Engineer: The target is Immunity protein 51 from Micromonospora, possibly just one domain of it: MLDDPATFAPFVLLEYPHAPGTYCLILTNEQMEEVAERFEEAGAEGNGHDWEALAEAVVQTREPGLADDLSFTSESGTFAVNSTNLDALRRLASILHSAYHDEALLSALLRDAGPDTSVR

The starting binder is a nanobody: EVQLVESGGGLVQAGGSLRLSCVASGIRSISPFMAWYRQPPGNERDWVATIFMRDTYYADSVKGRFTVSRDNAKNTLYLQMNSLEPEDTATYYCWDYIRNIWGQGTLVTVSS

This is the structural model for those sequences.
């Protein structure tokens, strides 16, 4: 673990064992289920693709300079974003961590992004 | 309480095969990020193989001989080990990257 596990919990930030210098930020299905209701209120399912769409929208509005450093590989059961820039992942993790633990913030971010958060 | 329990180790002749299992209990679904490590006698733990969602990765020393797989319905991670060599002798551990937990280990001994 690169940071204290509690720093961005329940997101996990790890370094790939087969590719040192490449990192991944992850949120799993069990943890996404804990907040799915907020996504459902916004017209989404709250799965890994929805978290990816939210993360993309957040980057576009708050940290557009990070976009070129991030490569999303999410599936329905897992939110996943990769980068060789650890600080970029830490900055994104901080925002998503805050949204995960603050229902009002999460709901506001989802409202600002709309039902189709895959578009700018 | 989440626990990982490895099994399937034992004594095998060089050239032989074994399949290791790692059963996860206390959870609804096995982690999408799991790995196998091994600790040869008197040495540090070495990475062997990783399964990362649908993708698999292998240490050079085992590539082509070992296959990692996962059965989500059984909450079980597998390591199929073929063409075993004496250098594969080690205690094998499964590792959950998400939950940061190790199994207890299963000993594999490959005789020449």
């Amino acid at each position: 673990m690169l940071d204290d596990p509690a720093t961005f919990a329940p997101f996990v930030l790890l370094e790939y064992p087969h590719a040192p210098g490449t990192y991944c930020l992850i949120l799993t299905n069990e943890q996404m289920e804990e907040v799915a209701e907020r996504f459902e209120e916004a017209g989404a399912e709250g799965n890994g693709h929805d978290w990816e769409a939210l993360a993309e929208a957040v980057v576009q509005t708050r940290e557009p300079g990070l976009a070129d450093d991030l490569s999303f590989t999410s599936e329905s059961g897992t939110f996943a974003v990769n980068s060789t820039n650890l600080d970029a992942l830490r900055r994104l993790a901080s925002i998503l961590h805050s949204a995960y633990h603050d229902e009002a913030l999460l709901s506001a971010l989802l409202r600002d992004a709309g039902p189709d958060t895959s578009v700018r | 309480e989440v626990q990982l329990v490895e099994s399937g180790g034992g004594l095998v002749q060089a050239g032989g095969s074994l399949r290791l299992s790692c059963v996860a209990s206390g959870i609804r679904s096995i982690s999408p990020f799991m790995a196998w490590y091994r600790q040869p006698p008197g040495n540090e733990r070495d990475w062997v193989a990783t399964i990362f969602m649908r993708d698999t990765y292998y240490a050079d020393s085992v590539k082509g001989r070992f296959t990692v797989s996962r059965d989500n319905a059984k909450n079980t991670l597998y390591l199929q080990m073929n063409s075993l060599e004496p250098e594969d002798t080690a205690t094998y551990y499964c590792w959950d990257y998400i939950r940061n937990i190790w199994g207890q280990g299963t000993l594999v001994t490959v005789s020449s």

What does the site look like?

Analyst: Numbering each chain sequentially, the target offers a largely hydrophobic strand surface (V12, L14, C24, I26, T28, T78), a loop carrying Y16, P17 and H18, and the acidic residues E30, E33 and E75. Binder F33, F52, Y97 and I98 cover the strands, W47 and Y57 meet the loop, and three arginines pair with the glutamates. All structures here are modelled, and every effect on binding is a computational judgement of the interface, not a measurement.

Engineer: The first step is S29Y, in CDR1. What happens?

Analyst: It is predicted to strengthen binding, and joins the parent sequence. Serine only grazes target E30, whereas tyrosine lies against the helical residues N29, E30 and E33 and hydrogen-bonds to E33. The larger side chain probably fills unused space.

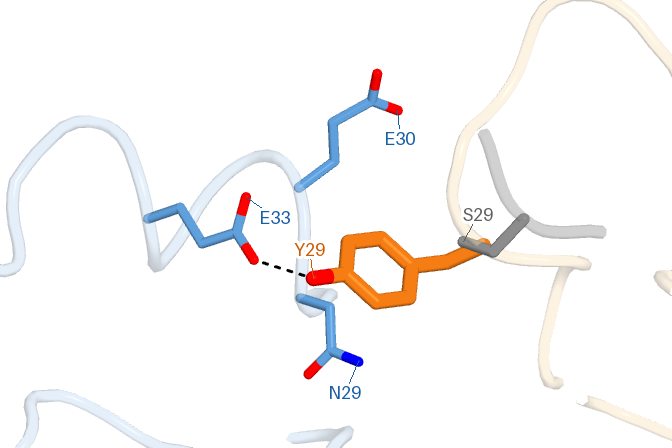
S29Y beside target N29, E30 and E33, with the old side chain gray, the new one orange and the target blue. In every panel, a dashed line is a polar contact in that particular model; the text goes by what most predictions agree on, which may be fewer bonds.

Engineer: And Y57R, in CDR2?

Analyst: Predicted binding weakens sharply. Tyrosine rests against target H18, which arginine hardly reaches. The pose shifts, and binder Y29 loses E30 and E33. A flexible, charged chain seems a poor replacement for a ring beside histidine.

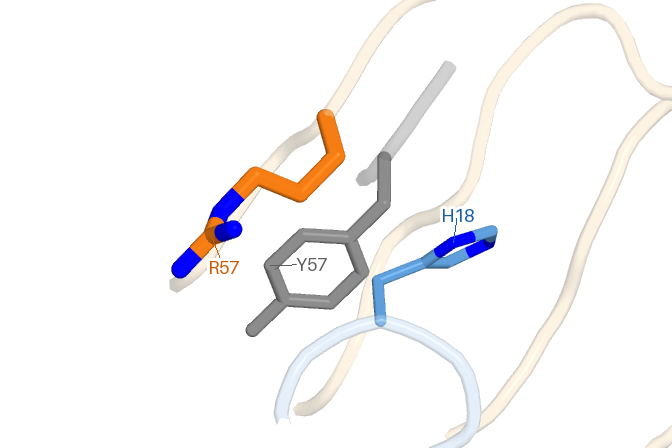
Y57R with target H18.

Engineer: What about I98H, in CDR3?

Analyst: That is expected to weaken binding greatly. Histidine keeps isoleucine's contacts with target V12 and I26 and adds T28, so lost contact there is not the explanation. A polar ring may be costly to bury against these aliphatic side chains.

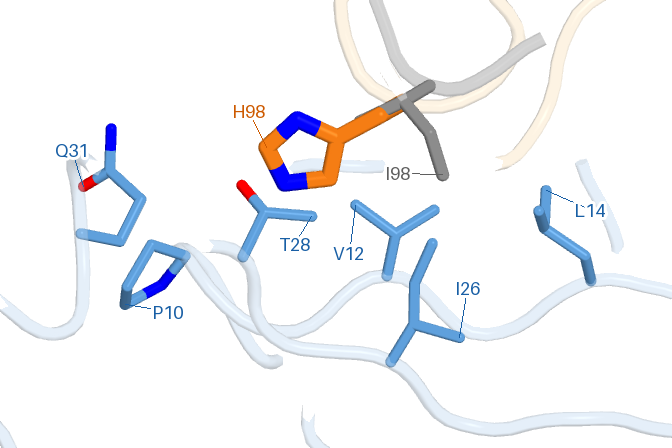
I98H among target V12, L14, I26 and T28.

Engineer: How does R54K fare, in CDR2?

Analyst: Predicted binding is essentially unchanged, and the parent sequence keeps arginine. Its salt bridge to target E75 disappears, with lysine only brushing that residue, so the pair appears to contribute little.

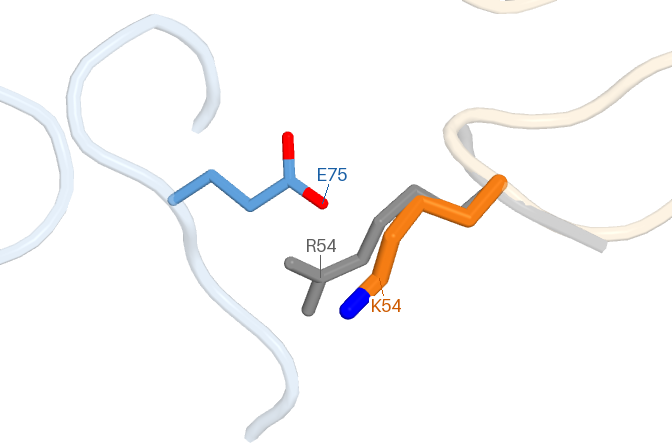
R54K with target E75.

Engineer: What does Y57D do?

Analyst: It weakens predicted binding. Aspartate still contacts target H18, but binder Y29 loses its hold on E30 and E33. A short carboxylate may support the pose less well than a broad ring.

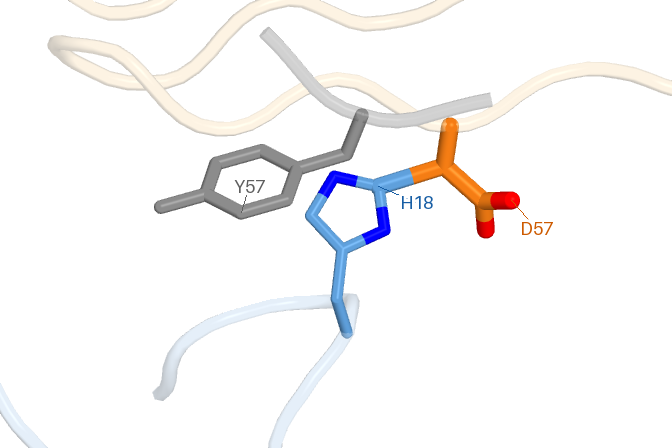
Y57D with target H18.

Engineer: What about Y29N/F52W?

Analyst: Together they are predicted to weaken binding substantially. Binder asparagine 29 barely reaches the helix that tyrosine covered. In CDR2, phenylalanine contacts target Y16, C24 and I26; tryptophan leaves the latter two for L14 and P17 and hydrogen-bonds to Y16. Either substitution could be responsible.

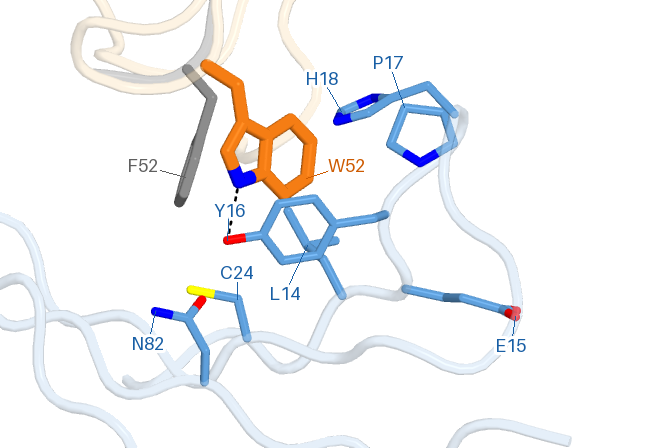
F52W with target L14, Y16, P17 and C24.

Engineer: And R28G, in CDR1?

Analyst: A large weakening is predicted. Glycine cannot replace the salt bridge to target E33, and neighbouring binder Y29 loses helix contacts and its hydrogen bond too. Arginine may anchor the loop, while glycine may also make it more flexible.

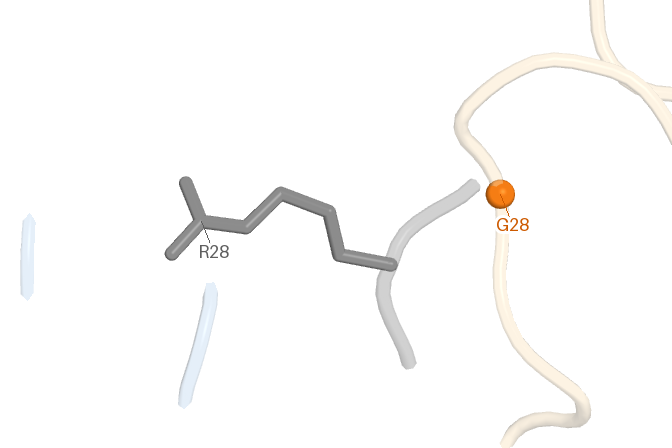
R28G, with the old binder laid onto the new pose and no target residue near enough to draw.

Engineer: What comes of Y29R/Y97E?

Analyst: The pair is expected to weaken binding. Arginine forms a salt bridge with target E33 and keeps contact with N29, but not E30. In CDR3, tyrosine's packing against target P17 gives way to a glutamate that skims L14 and P17. Charge beside those nonpolar residues is a plausible cost, though the two effects cannot be separated.

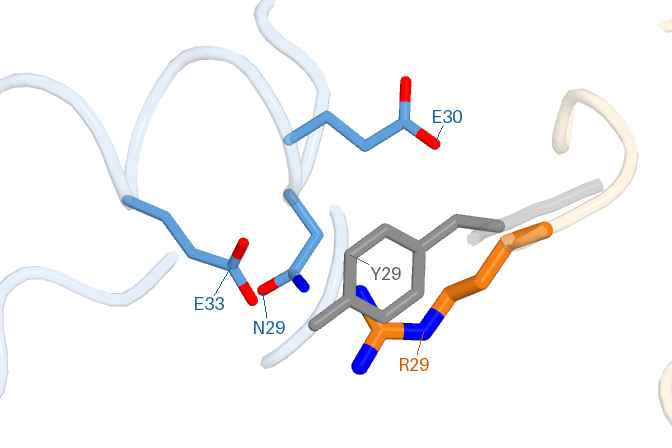
Y29R with target N29, E30 and E33.

Engineer: How about R99I, in CDR3?

Analyst: Binding weakens in the prediction. Arginine forms a salt bridge with target E30, while isoleucine finds no lasting contact. Unlike the E75 pair, this one seems to matter.

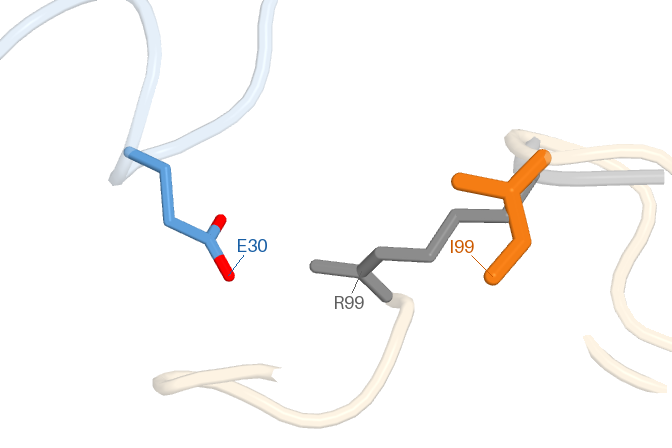
R99I with target E30.

Engineer: What is the effect of F52I/Y57Q?

Analyst: They are predicted to weaken binding. Isoleucine keeps target Y16 but loses C24 and I26, and glutamine still meets H18. The pose moves, and binder Y29 loses E30 and E33. Two rings go at once, so neither can take the blame alone.

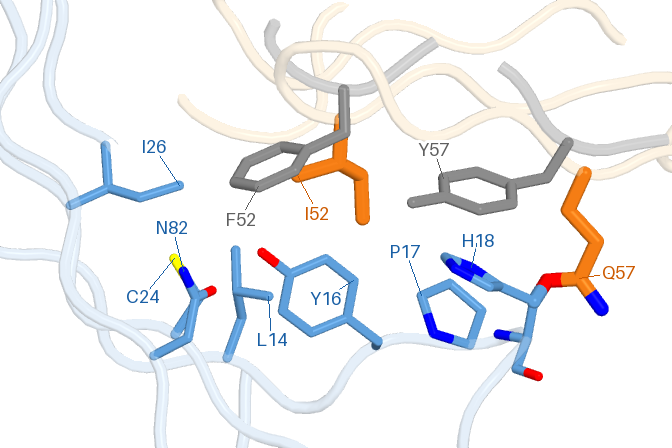
F52I/Y57Q with target Y16, H18, C24 and I26.

Engineer: And Y57L?

Analyst: Leucine weakens predicted binding. It contacts target H18 just as tyrosine does, so the contacts offer no explanation. Hydrophobicity alone is apparently insufficient here.

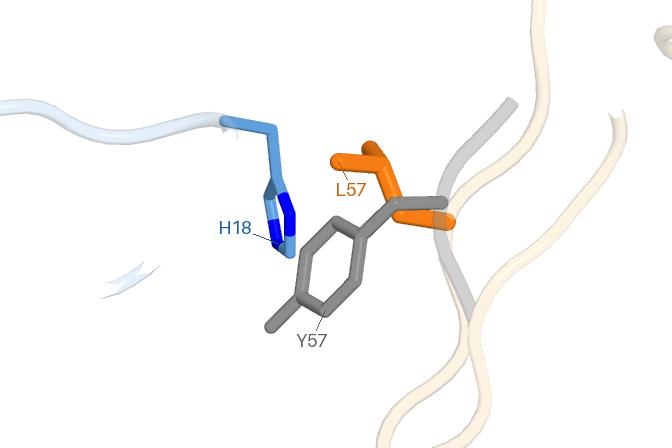
Y57L with target H18.

Engineer: What happens with Y97F/N100R, both in CDR3?

Analyst: This step is predicted to strengthen binding, and both substitutions enter the parent sequence. Phenylalanine keeps target P17 and adds L14, nonpolar partners that suit it. Asparagine has no stable contact, whereas arginine reaches target P5 and hydrogen-bonds to the backbone of L13. Either or both may supply the gain.

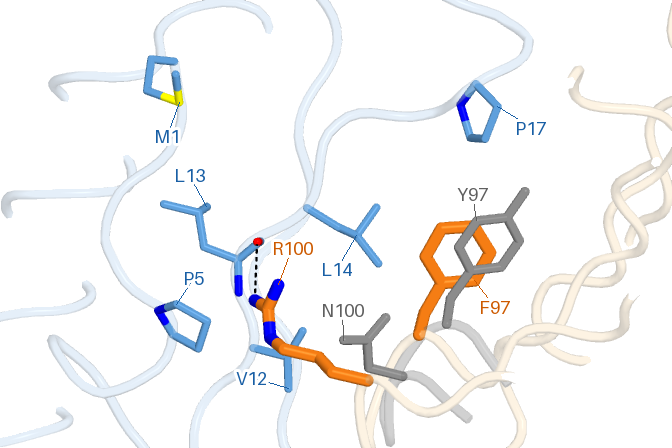
Y97F/N100R with target P5, L13, L14 and P17.

Engineer: What about Y29F?

Analyst: Predicted binding stays about level, and tyrosine is retained. Phenylalanine gives up target N29 and the hydrogen bond to E33, and rests against E30. This suggests the ring matters more than its hydroxyl.

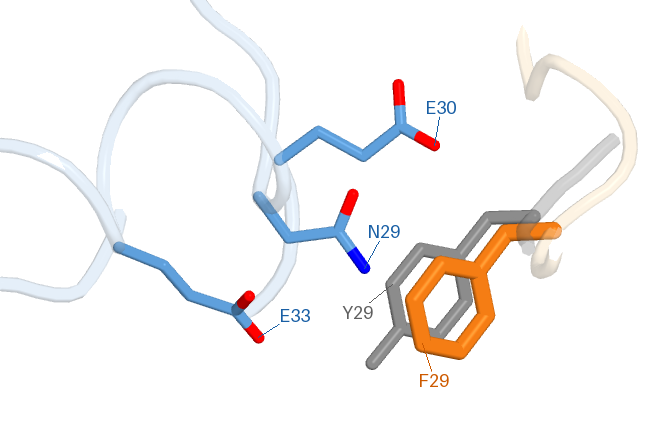
Y29F with target N29, E30 and E33.

Engineer: And F33L, in CDR1?

Analyst: Leucine strengthens predicted binding and is carried forward. It keeps target L14 and relinquishes I26, while binder F52 gains contact with C24 and I26. The smaller side chain may give F52 room to settle onto the strands.

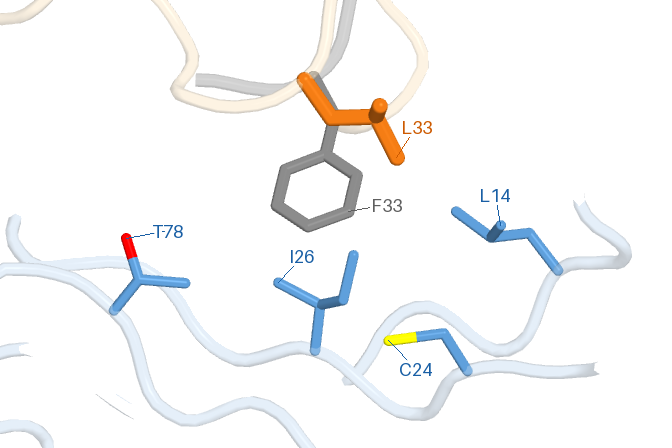
F33L with target L14, C24, I26 and T78.

Engineer: What does L33R do?

Analyst: It is predicted to weaken binding severely. Leucine sits against target L14, but with arginine the binder has no reliable modelled placement, so no new contacts can be described. Burying a charge on this hydrophobic surface is the likely problem.

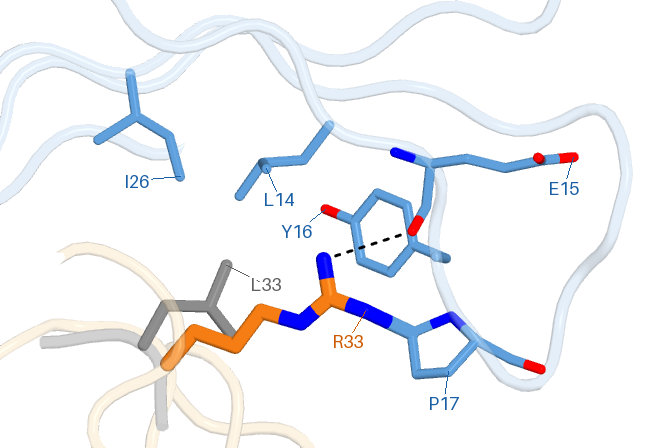
L33R with target L14, Y16, P17 and I26.

Engineer: And Y57F/R99L?

Analyst: Weaker binding is predicted. Phenylalanine preserves the contact with target H18, but leucine loses the E30 salt bridge and gains no steady partner. That echoes R99I and could account for the result, leaving the value of the Y57 hydroxyl unresolved.

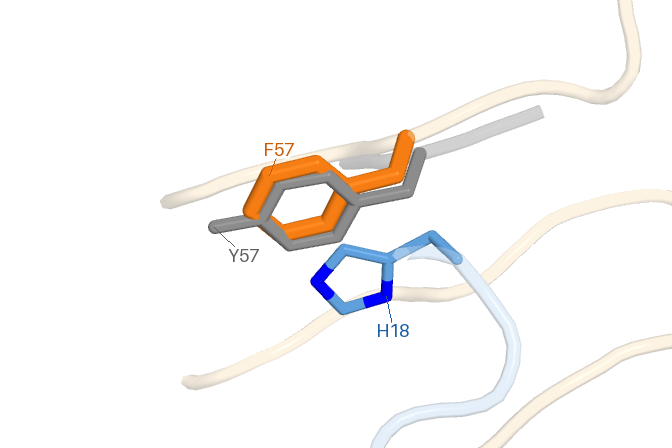
Y57F with target H18.

Engineer: Which design comes out best overall?

Analyst: The one carrying S29Y/F33L/Y97F/N100R, with a confidently modelled interface and much stronger predicted binding than the start: EVQLVESGGGLVQAGGSLRLSCVASGIRYISPLMAWYRQPPGNERDWVATIFMRDTYYADSVKGRFTVSRDNAKNTLYLQMNSLEPEDTATYYCWDFIRRIWGQGTLVTVSS

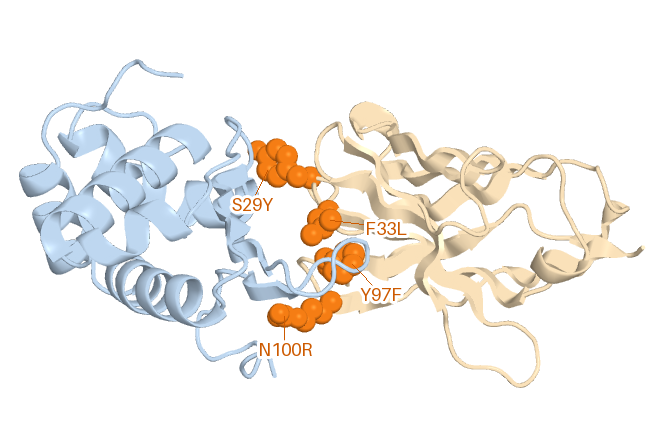
The whole final complex, with the target pale blue, the binder pale orange and the side chains that differ from the start as orange spheres.

Engineer: So what does this target want from a binder?

Analyst: The predictions favor a nonpolar centre flanked by arginines and aromatic rings. Binder L33, F52, F97 and I98 cover the hydrophobic surface around target V12, L14, C24 and I26, with leucine preferred to phenylalanine at 33. Binder R28 and R99 pair with target E33 and E30, and a tyrosine or phenylalanine at binder position 29 lies along the same helix. Binder Y57 against target H18 outperforms every single replacement tried. F97 and R100 are supported only as a pair, while position 54 accepts lysine.

The predictions argue against putting charged or polar side chains in the centre, as with L33R and I98H, removing either helix-facing arginine, or trading Y57 for a charged or aliphatic residue.